The target is a lipocalin-like protein from Olleya, possibly just one domain of it. The site is a stretch of beta sheet and its adjoining loops, which an 82-residue minibinder met with its first helix, its second strand and nearby loops.

Target sequence: MKYSFKLFFLLITSIALLSCNNNDDASNVNNTTTNPIIGDWLREDATDSFEYHIHFESENFGKIVTMVITEDNVISSANPFEWTIHNEILTIIDNEDFEHNTTVEYTDEGHLKIEGFSDLEFTKQ

Starting binder: MTLKELAKKMFEFFKDNTKFDLNGKPLSEKFNKRLKKQIEEIVKEAGFDDYEVEVENVYGEEGDGPIVPKGSIQPLATVKKK

Backbone model:
């Protein structure tokens, strides 16, 4: 959303000064609608009362959102993360600053598989 | 409106994140207080006046994958009947 807060030290030292370059690489970054991972992905074990979503945004921000519905309650949580992707390697930086390297695959049906993260597939919403 | 429809509204709020002013880290008291207030507005607009909203930090459960390791803390919002 409006956060690069987990990129705190890494960004302060380098990115502000790089904007002085006339040949900036903004046009080379695949951070637009051409990145198929961007969007909301529902994990395949969803039921009428349980959903697990992983959401990827265009500014390398993401969140995991869960929802549980009981007879009288709605319970929901959100876990933000930062991410980058390079040559099918999805690197996730969690809210405790640990890096997780995963491999992204898409099935013929367009389901997302994140090897090293989950054994379950995700369907784009 | 049903609880399922309310849950969908809460999910869209979390996904959209347009009402967050996230100055602090997730799990801060300031963040949780803002989250509670925003969810209370959603619950009130949905007509669930006899429901209350609680936001608390909880520990992640084993098996939720590597992003939510066991023992990590995450905000959890509960909307329940008074």
């Amino acid at each position: 959303m409006k956060y690069s807060f987990k990129l705190f030290f890494l960004l302060i030292t380098s990115i502000a000064l790089l904007s002085c370059n006339n040949n900036d690489d903004a046009s080379n970054v695949n951070n637009t609608t051409t990145n198929p991972i961007i969007g909301d992905w529902l994990r395949e074990d969803a039921t009428d009362s349980f959903e697990y979503h992983i959401h990827f945004e265009s500014e390398n921000f993401g969140k995991i959102v869960t929802m549980v519905i009981t007879e009288d309650n709605v319970i929901s949580s959100a876990n933000p993360f930062e991410w980058t992707i390079h040559n099918e390697i999805l690197t996730i930086i969690d809210n405790e600053d640990f890096e997780h390297n995963t491999t992204v695959e898409y099935t013929d049906e367009g389901h997302l598989k994140i090897e090293g993260f989950s054994d379950l597939e995700f369907t784009k919403q | 409106m049903t609880l399922k429809e309310l849950a969908k509204k809460m999910f869209e709020f979390f996904k959209d994140n347009t009402k967050f002013d996230l100055n602090g880290k997730p799990l801060s008291e300031k963040f949780n207080k803002r989250l509670k207030k925003q969810i209370e507005e959603i619950v009130k607009e949905a007509g669930f006046d006899d429901y209350e909203v609680e936001v608390e930090n909880v520990y992640g459960e084993e098996g939720d994958g590597p992003i939510v390791p066991k023992g990590s803390i995450q905000p959890l919002a509960t909307v329940k009947k008074k």

All structures and outcomes here were predicted computationally, and none was tested in the lab.

Round 1 changed leucine 3 to tyrosine in the first helix, and the model found the design more likely to bind. Leucine had rested against the target's Asp72 and Val74. Tyrosine kept Val74, reached Ile69 and hydrogen bonded to the backbone of Thr70 and Asn73. A ring with a polar tip plausibly suited this turn, though the whole binder also shifted. The mutation was kept.

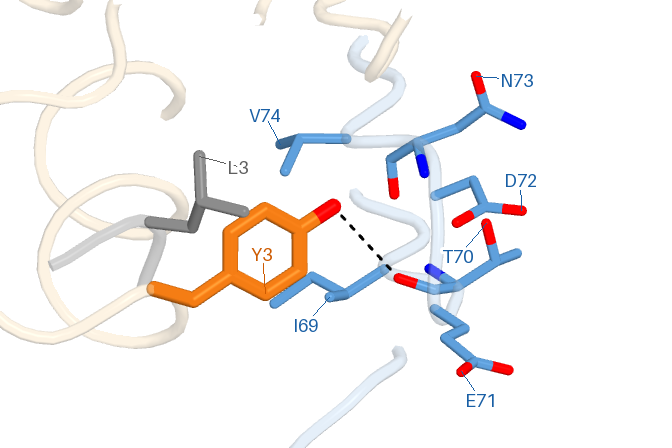
Leucine 3 to tyrosine, with the old side chain gray, the new one orange and target residues Ile69 to Val74 blue. Each close-up shows one of several predicted models, with close polar atoms joined by dashes; some don't hold up in repeat predictions, and the text doesn't count them.

Round 2 paired proline 66 to valine with proline 75 to lysine, and predicted binding became more likely. In the binder's loop, Val66 touched target Ile64, where proline had lacked a steady partner. In the strand, Lys75 retained the backbone hydrogen bond to target Ala78. The added hydrophobic contact may have helped, but the mutations were judged together, and both carried forward.

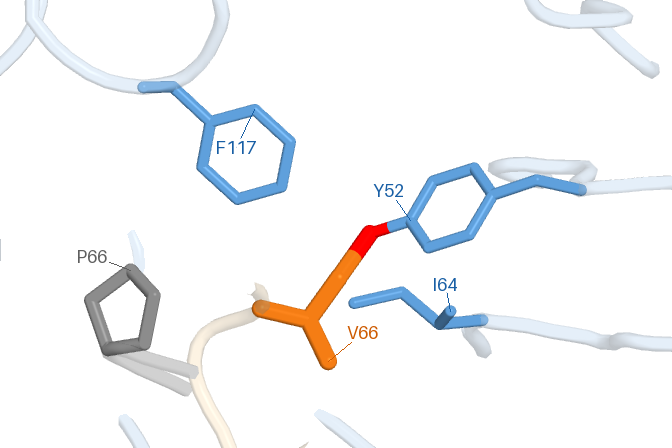
Proline 66 to valine near target Tyr52, Ile64 and Phe117, with the old binder overlaid on the new pose.

Alanine 7 to phenylalanine and glycine 60 to valine, in round 3, raised the modelled likelihood of binding. From the helix, Phe7 covered the target's Asp72 and Asn73 as well as alanine's partners, Ile69 and Val74, while binder Tyr3 lost its hydrogen bonds. Val60, in the first strand, only grazed target Asn79. The ring may have filled space that alanine left open, although its effect was not isolated. Both mutations stayed.

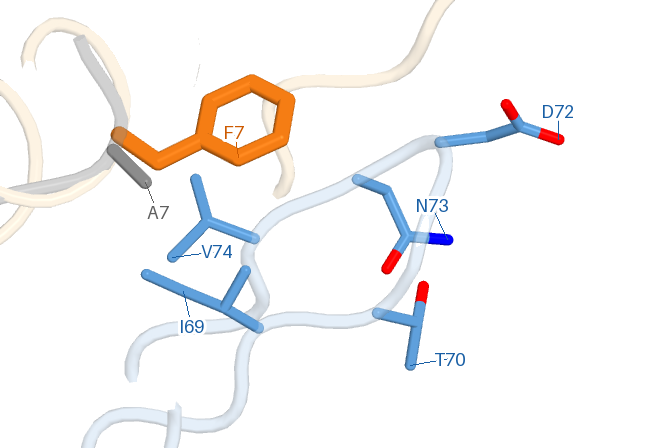
Alanine 7 to phenylalanine beside target Ile69, Asp72, Asn73 and Val74.

Round 4 took tyrosine 3 to lysine and leucine 76 to glutamine, giving a design more likely to bind, by the model. Tyr3 had by then only brushed the target, whereas Lys3 formed a salt bridge with its Asp72 and a hydrogen bond to its Glu71 backbone, a sensible match for an acidic turn. Gln76, in the strand, kept target Ile75 but left Ser77. This became the best design so far.

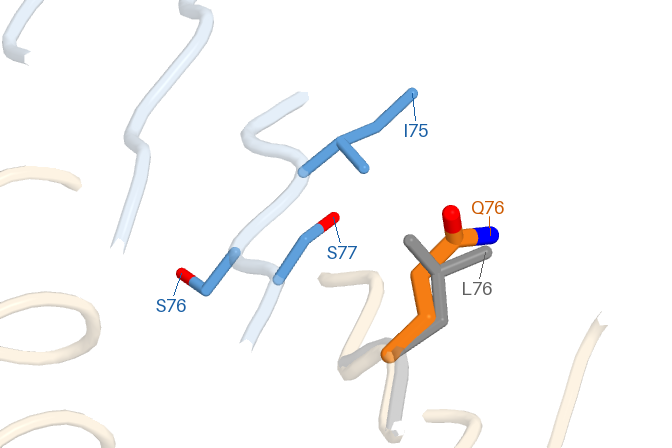
Leucine 76 to glutamine beside target Ile75, Ser76 and Ser77.

In round 5, phenylalanine 20 to alanine with lysine 75 to histidine made predicted binding less likely. The binder's loop residue 20 kept target Pro80 but traded Ala78 for Phe61, and His75 preserved the strand pairing. Losing the large ring may have loosened the packing. Neither mutation was kept.

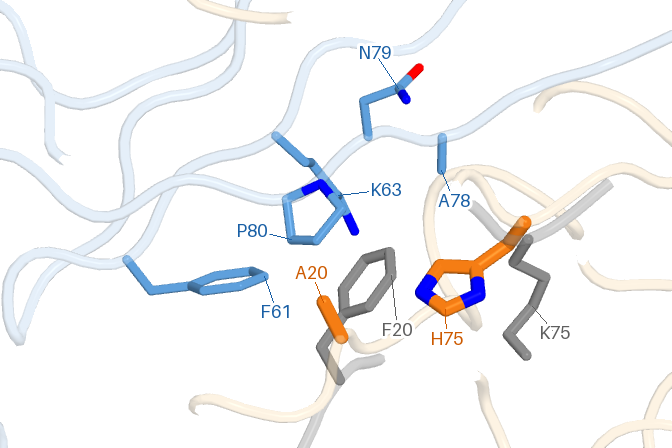
Phenylalanine 20 to alanine and lysine 75 to histidine, with target Phe61, Ala78 and Pro80.

Round 6 returned valine 66 to proline and lysine 75 to proline, which the model rated less likely to bind. Both positions held their target partners, now Phe117 and Ala78, but binder Asp64 lost its hydrogen bond to target Tyr52, and binder Val68 left target Ile64. Proline's rigid backbone may have constrained the loop. The pair was dropped.

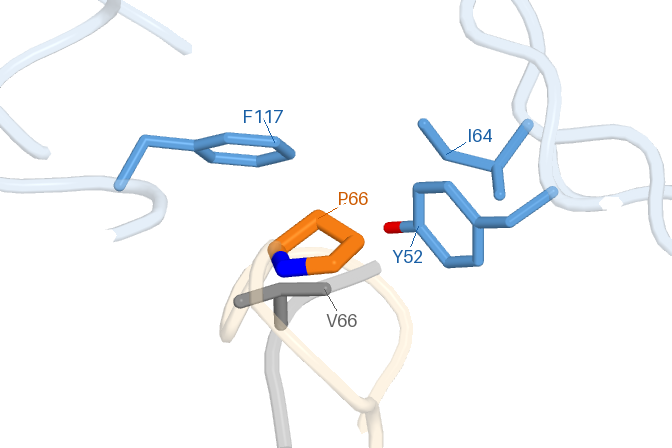
Valine 66 to proline near target Tyr52, Ile64 and Phe117.

Glycine 65 to aspartate, alone in round 7, left the predicted chance of binding about the same. Unlike glycine, Asp65 hydrogen bonded to target Tyr52, but its loop neighbour Asp64 stopped doing so. One bond apparently replaced another, and the best design so far stood.

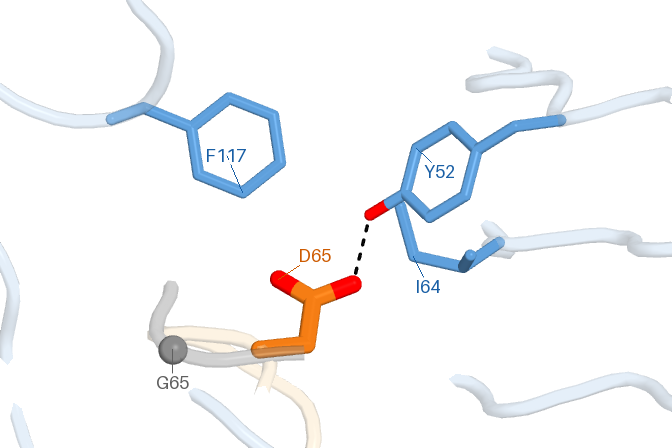
Glycine 65 to aspartate near target Tyr52, Ile64 and Phe117.

Round 8 changed isoleucine 67 to lysine, and by the model the result was less likely to bind. From the binder's loop, isoleucine had nestled among the target's Ile64, Phe81, Ile92 and Phe117. Lysine merely skimmed Tyr52, Ile64 and Phe117, probably because burying a charge in so hydrophobic a patch is costly. Isoleucine stayed.

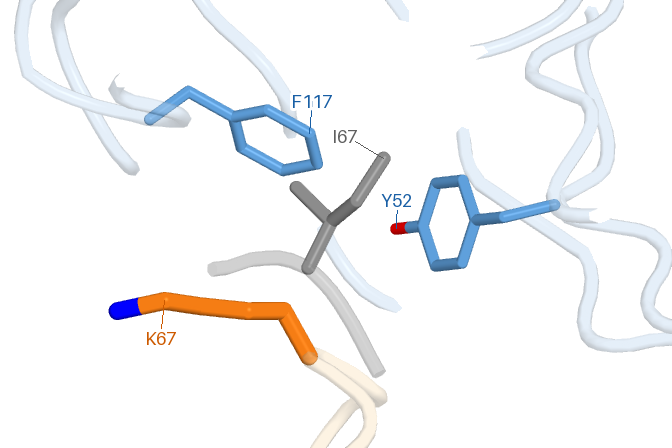
Isoleucine 67 to lysine near target Tyr52 and Phe117, with the old binder overlaid on the new pose.

With alanine 77 to isoleucine in round 9, binding became far less likely in the model. The strand's backbone bond to target Ser76 survived, but the binder shifted, and its Lys3 lost the salt bridge while Phe7 left target Asp72 and Asn73. There may have been too little room for a branched side chain, and alanine was retained.

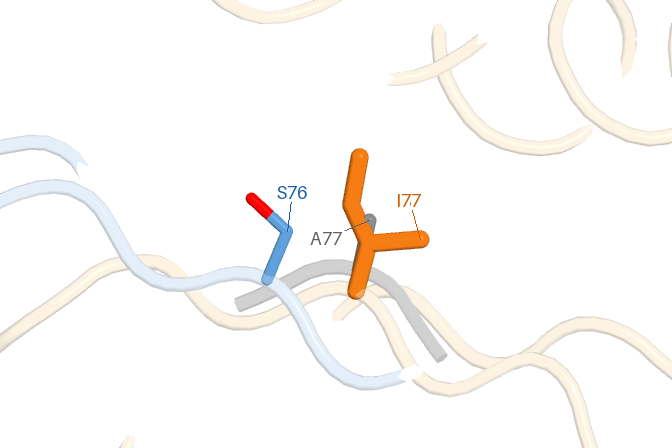
Alanine 77 to isoleucine opposite target Ser76.

Round 10 combined glycine 65 to aspartate with lysine 75 to proline, lowering the predicted likelihood of binding. Residue 65 had no steady partner before or after, and Pro75 kept the backbone bond to target Ala78. Those contacts explain little, though binder Pro69 and Ser72 lost packing along target Asp94 to Glu96. The pair was set aside.

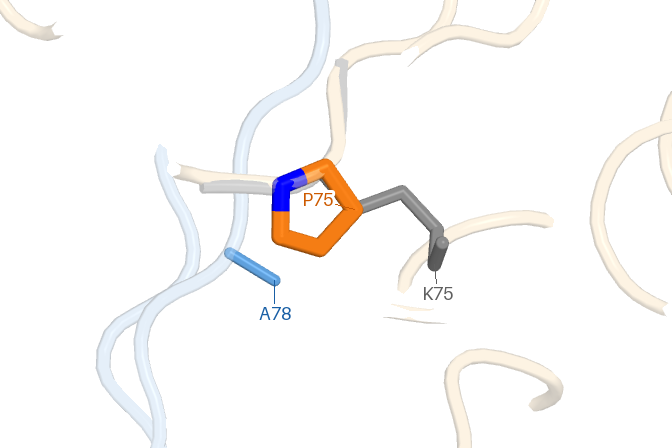
Lysine 75 to proline opposite target Ala78, with the old binder overlaid on the new pose.

Round 11 brought threonine 18 to glutamine and glutamine 74 to valine, a variant the model judged far less likely to bind. In the loop after the helix, Thr18 had made a backbone hydrogen bond with target Lys63 and touched Ala78, while Gln18 only leaned on Lys63. Val74 still met target Asn79, but the binder moved and its Lys3 salt bridge broke. Either mutation could have been responsible, and neither was kept.

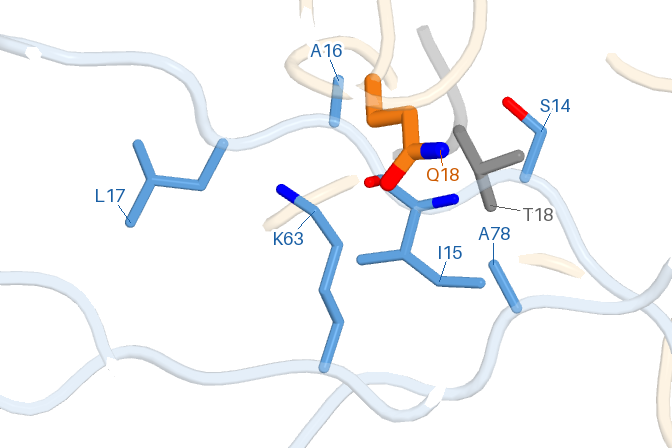
Threonine 18 to glutamine near target Lys63 and Ala78, with the old binder overlaid on the new pose.

Phenylalanine 7 to lysine, in round 12, sharply reduced the modelled chance of binding. Lysine still reached target Ile69 and Val74 and added a hydrogen bond to the Thr70 backbone, but it gave up Asp72 and Asn73, and binder Lys3 lost its salt bridge. A flexible, charged chain seemed a poor substitute for a broad ring, so Phe7 remained.

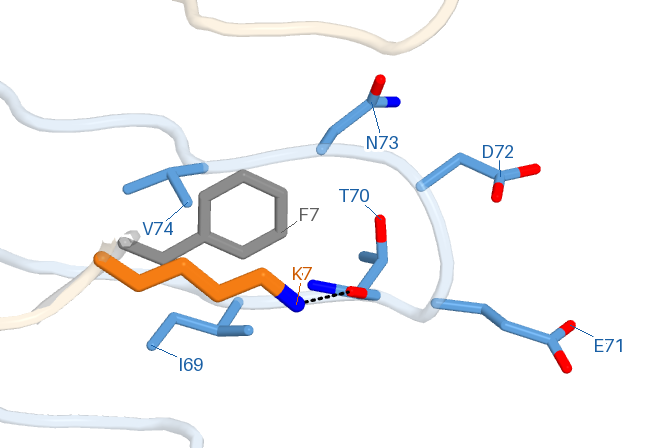
Phenylalanine 7 to lysine against target Ile69 to Val74.

Round 13 tried methionine 10 to valine with lysine 75 to proline, and the model found binding about as likely as before. Neither side chain at helix position 10 steadily touched the target, and Pro75 again paired with target Ala78. Proline was thus tolerated here in at least one combination, but the best design so far was unchanged.

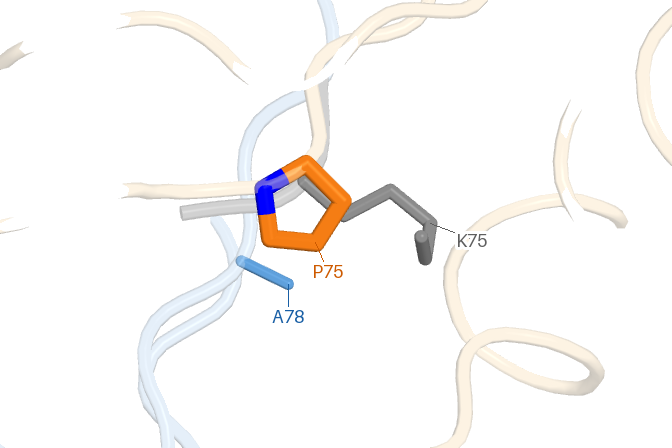
Lysine 75 to proline opposite target Ala78.

In round 14, phenylalanine 7 to isoleucine and aspartate 64 to glutamate made the design far less likely to bind, by the model. Ile7 reached only target Ile69 and Val74, and Glu64 lay against target Tyr52 without aspartate's hydrogen bond. Reduced coverage and the missing bond could both have mattered. Neither mutation carried forward.

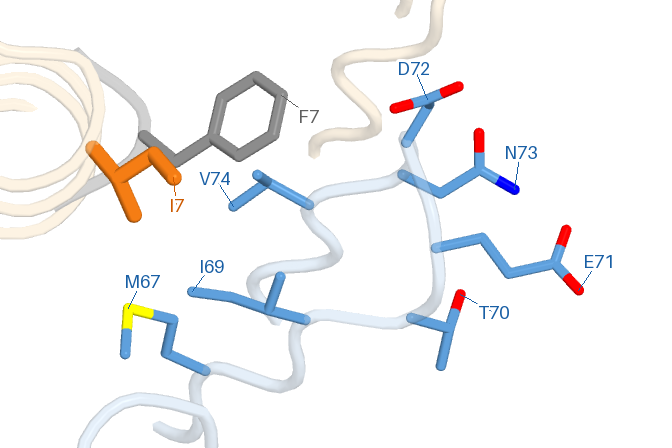
Phenylalanine 7 to isoleucine against target Met67 and Ile69 to Val74.

Round 15 joined glycine 65 to aspartate with glutamine 74 to leucine, and predicted binding was less likely. Asp65 again took over the bond to target Tyr52. Leu74 touched target Asn79 as glutamine had, but binder Ser72 lost its hydrogen bond to that residue. Asn79 may prefer a polar neighbour, though position 74 was not varied alone. The variant was dropped.

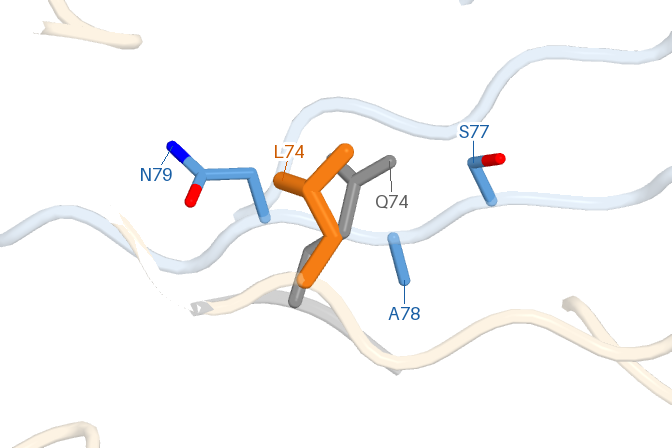
Glutamine 74 to leucine beside target Ser77, Ala78 and Asn79.

Round 16 changed phenylalanine 7 to tyrosine and glutamine 74 to valine, and the modelled likelihood of binding fell steeply. Tyr7 hydrogen bonded to the backbone of target Asp72 and Asn73 but no longer packed against Asp72, and binder Lys3 lost its salt bridge. Val74 stayed on target Asn79. The hydroxyl may have disturbed the fit at the turn, but Val74 also featured in round 11's large drop. Neither was kept.

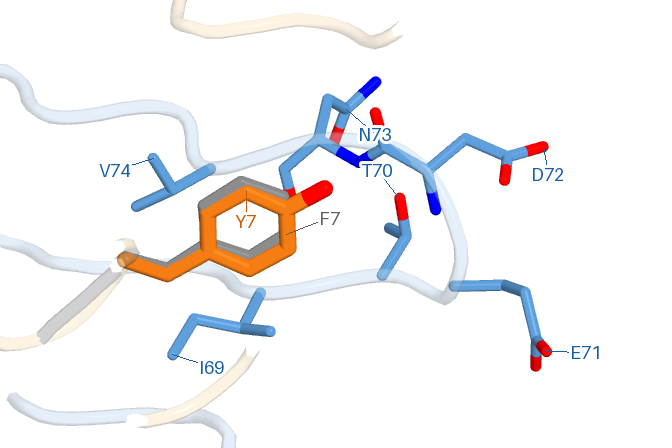
Phenylalanine 7 to tyrosine against target Ile69 to Val74.

The best design overall came from round 4, differing from the start by Lys3, Phe7, Val60, Val66, Lys75 and Gln76. The model rated it far more likely to bind than the start and was confident in its interface.

Final binder: MTKKELFKKMFEFFKDNTKFDLNGKPLSEKFNKRLKKQIEEIVKEAGFDDYEVEVENVYVEEGDGVIVPKGSIQKQATVKKK

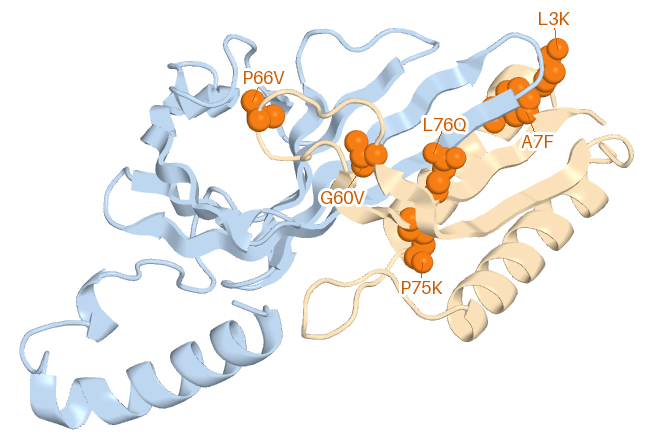
The final complex, with the target pale blue, the binder pale orange and side chains that differ from the start as orange spheres.

The predictions favored a binder that extends the target's sheet, pairing its residues 75, 77, 79 and 81 with the backbone of target Ala78, Ser76, Val74 and Asp72. That strand did best with a small alanine at 77 and, less certainly, a polar glutamine at 74. On the helix, they favored phenylalanine at 7 over target Ile69 and Val74, with lysine at 3 facing the acidic turn, while binder Phe11 and Phe14, never varied, covered the sheet around target Val65. In the loops, they favored hydrophobic Ile67 in the patch around target Phe117, with support for binder Thr18, Phe20, Asp64 and Val66 coming only from paired mutations. They argued against lysine at 7 or 67, bulk at 77, prolines at both 66 and 75, and trading close packing for an extra hydrogen bond.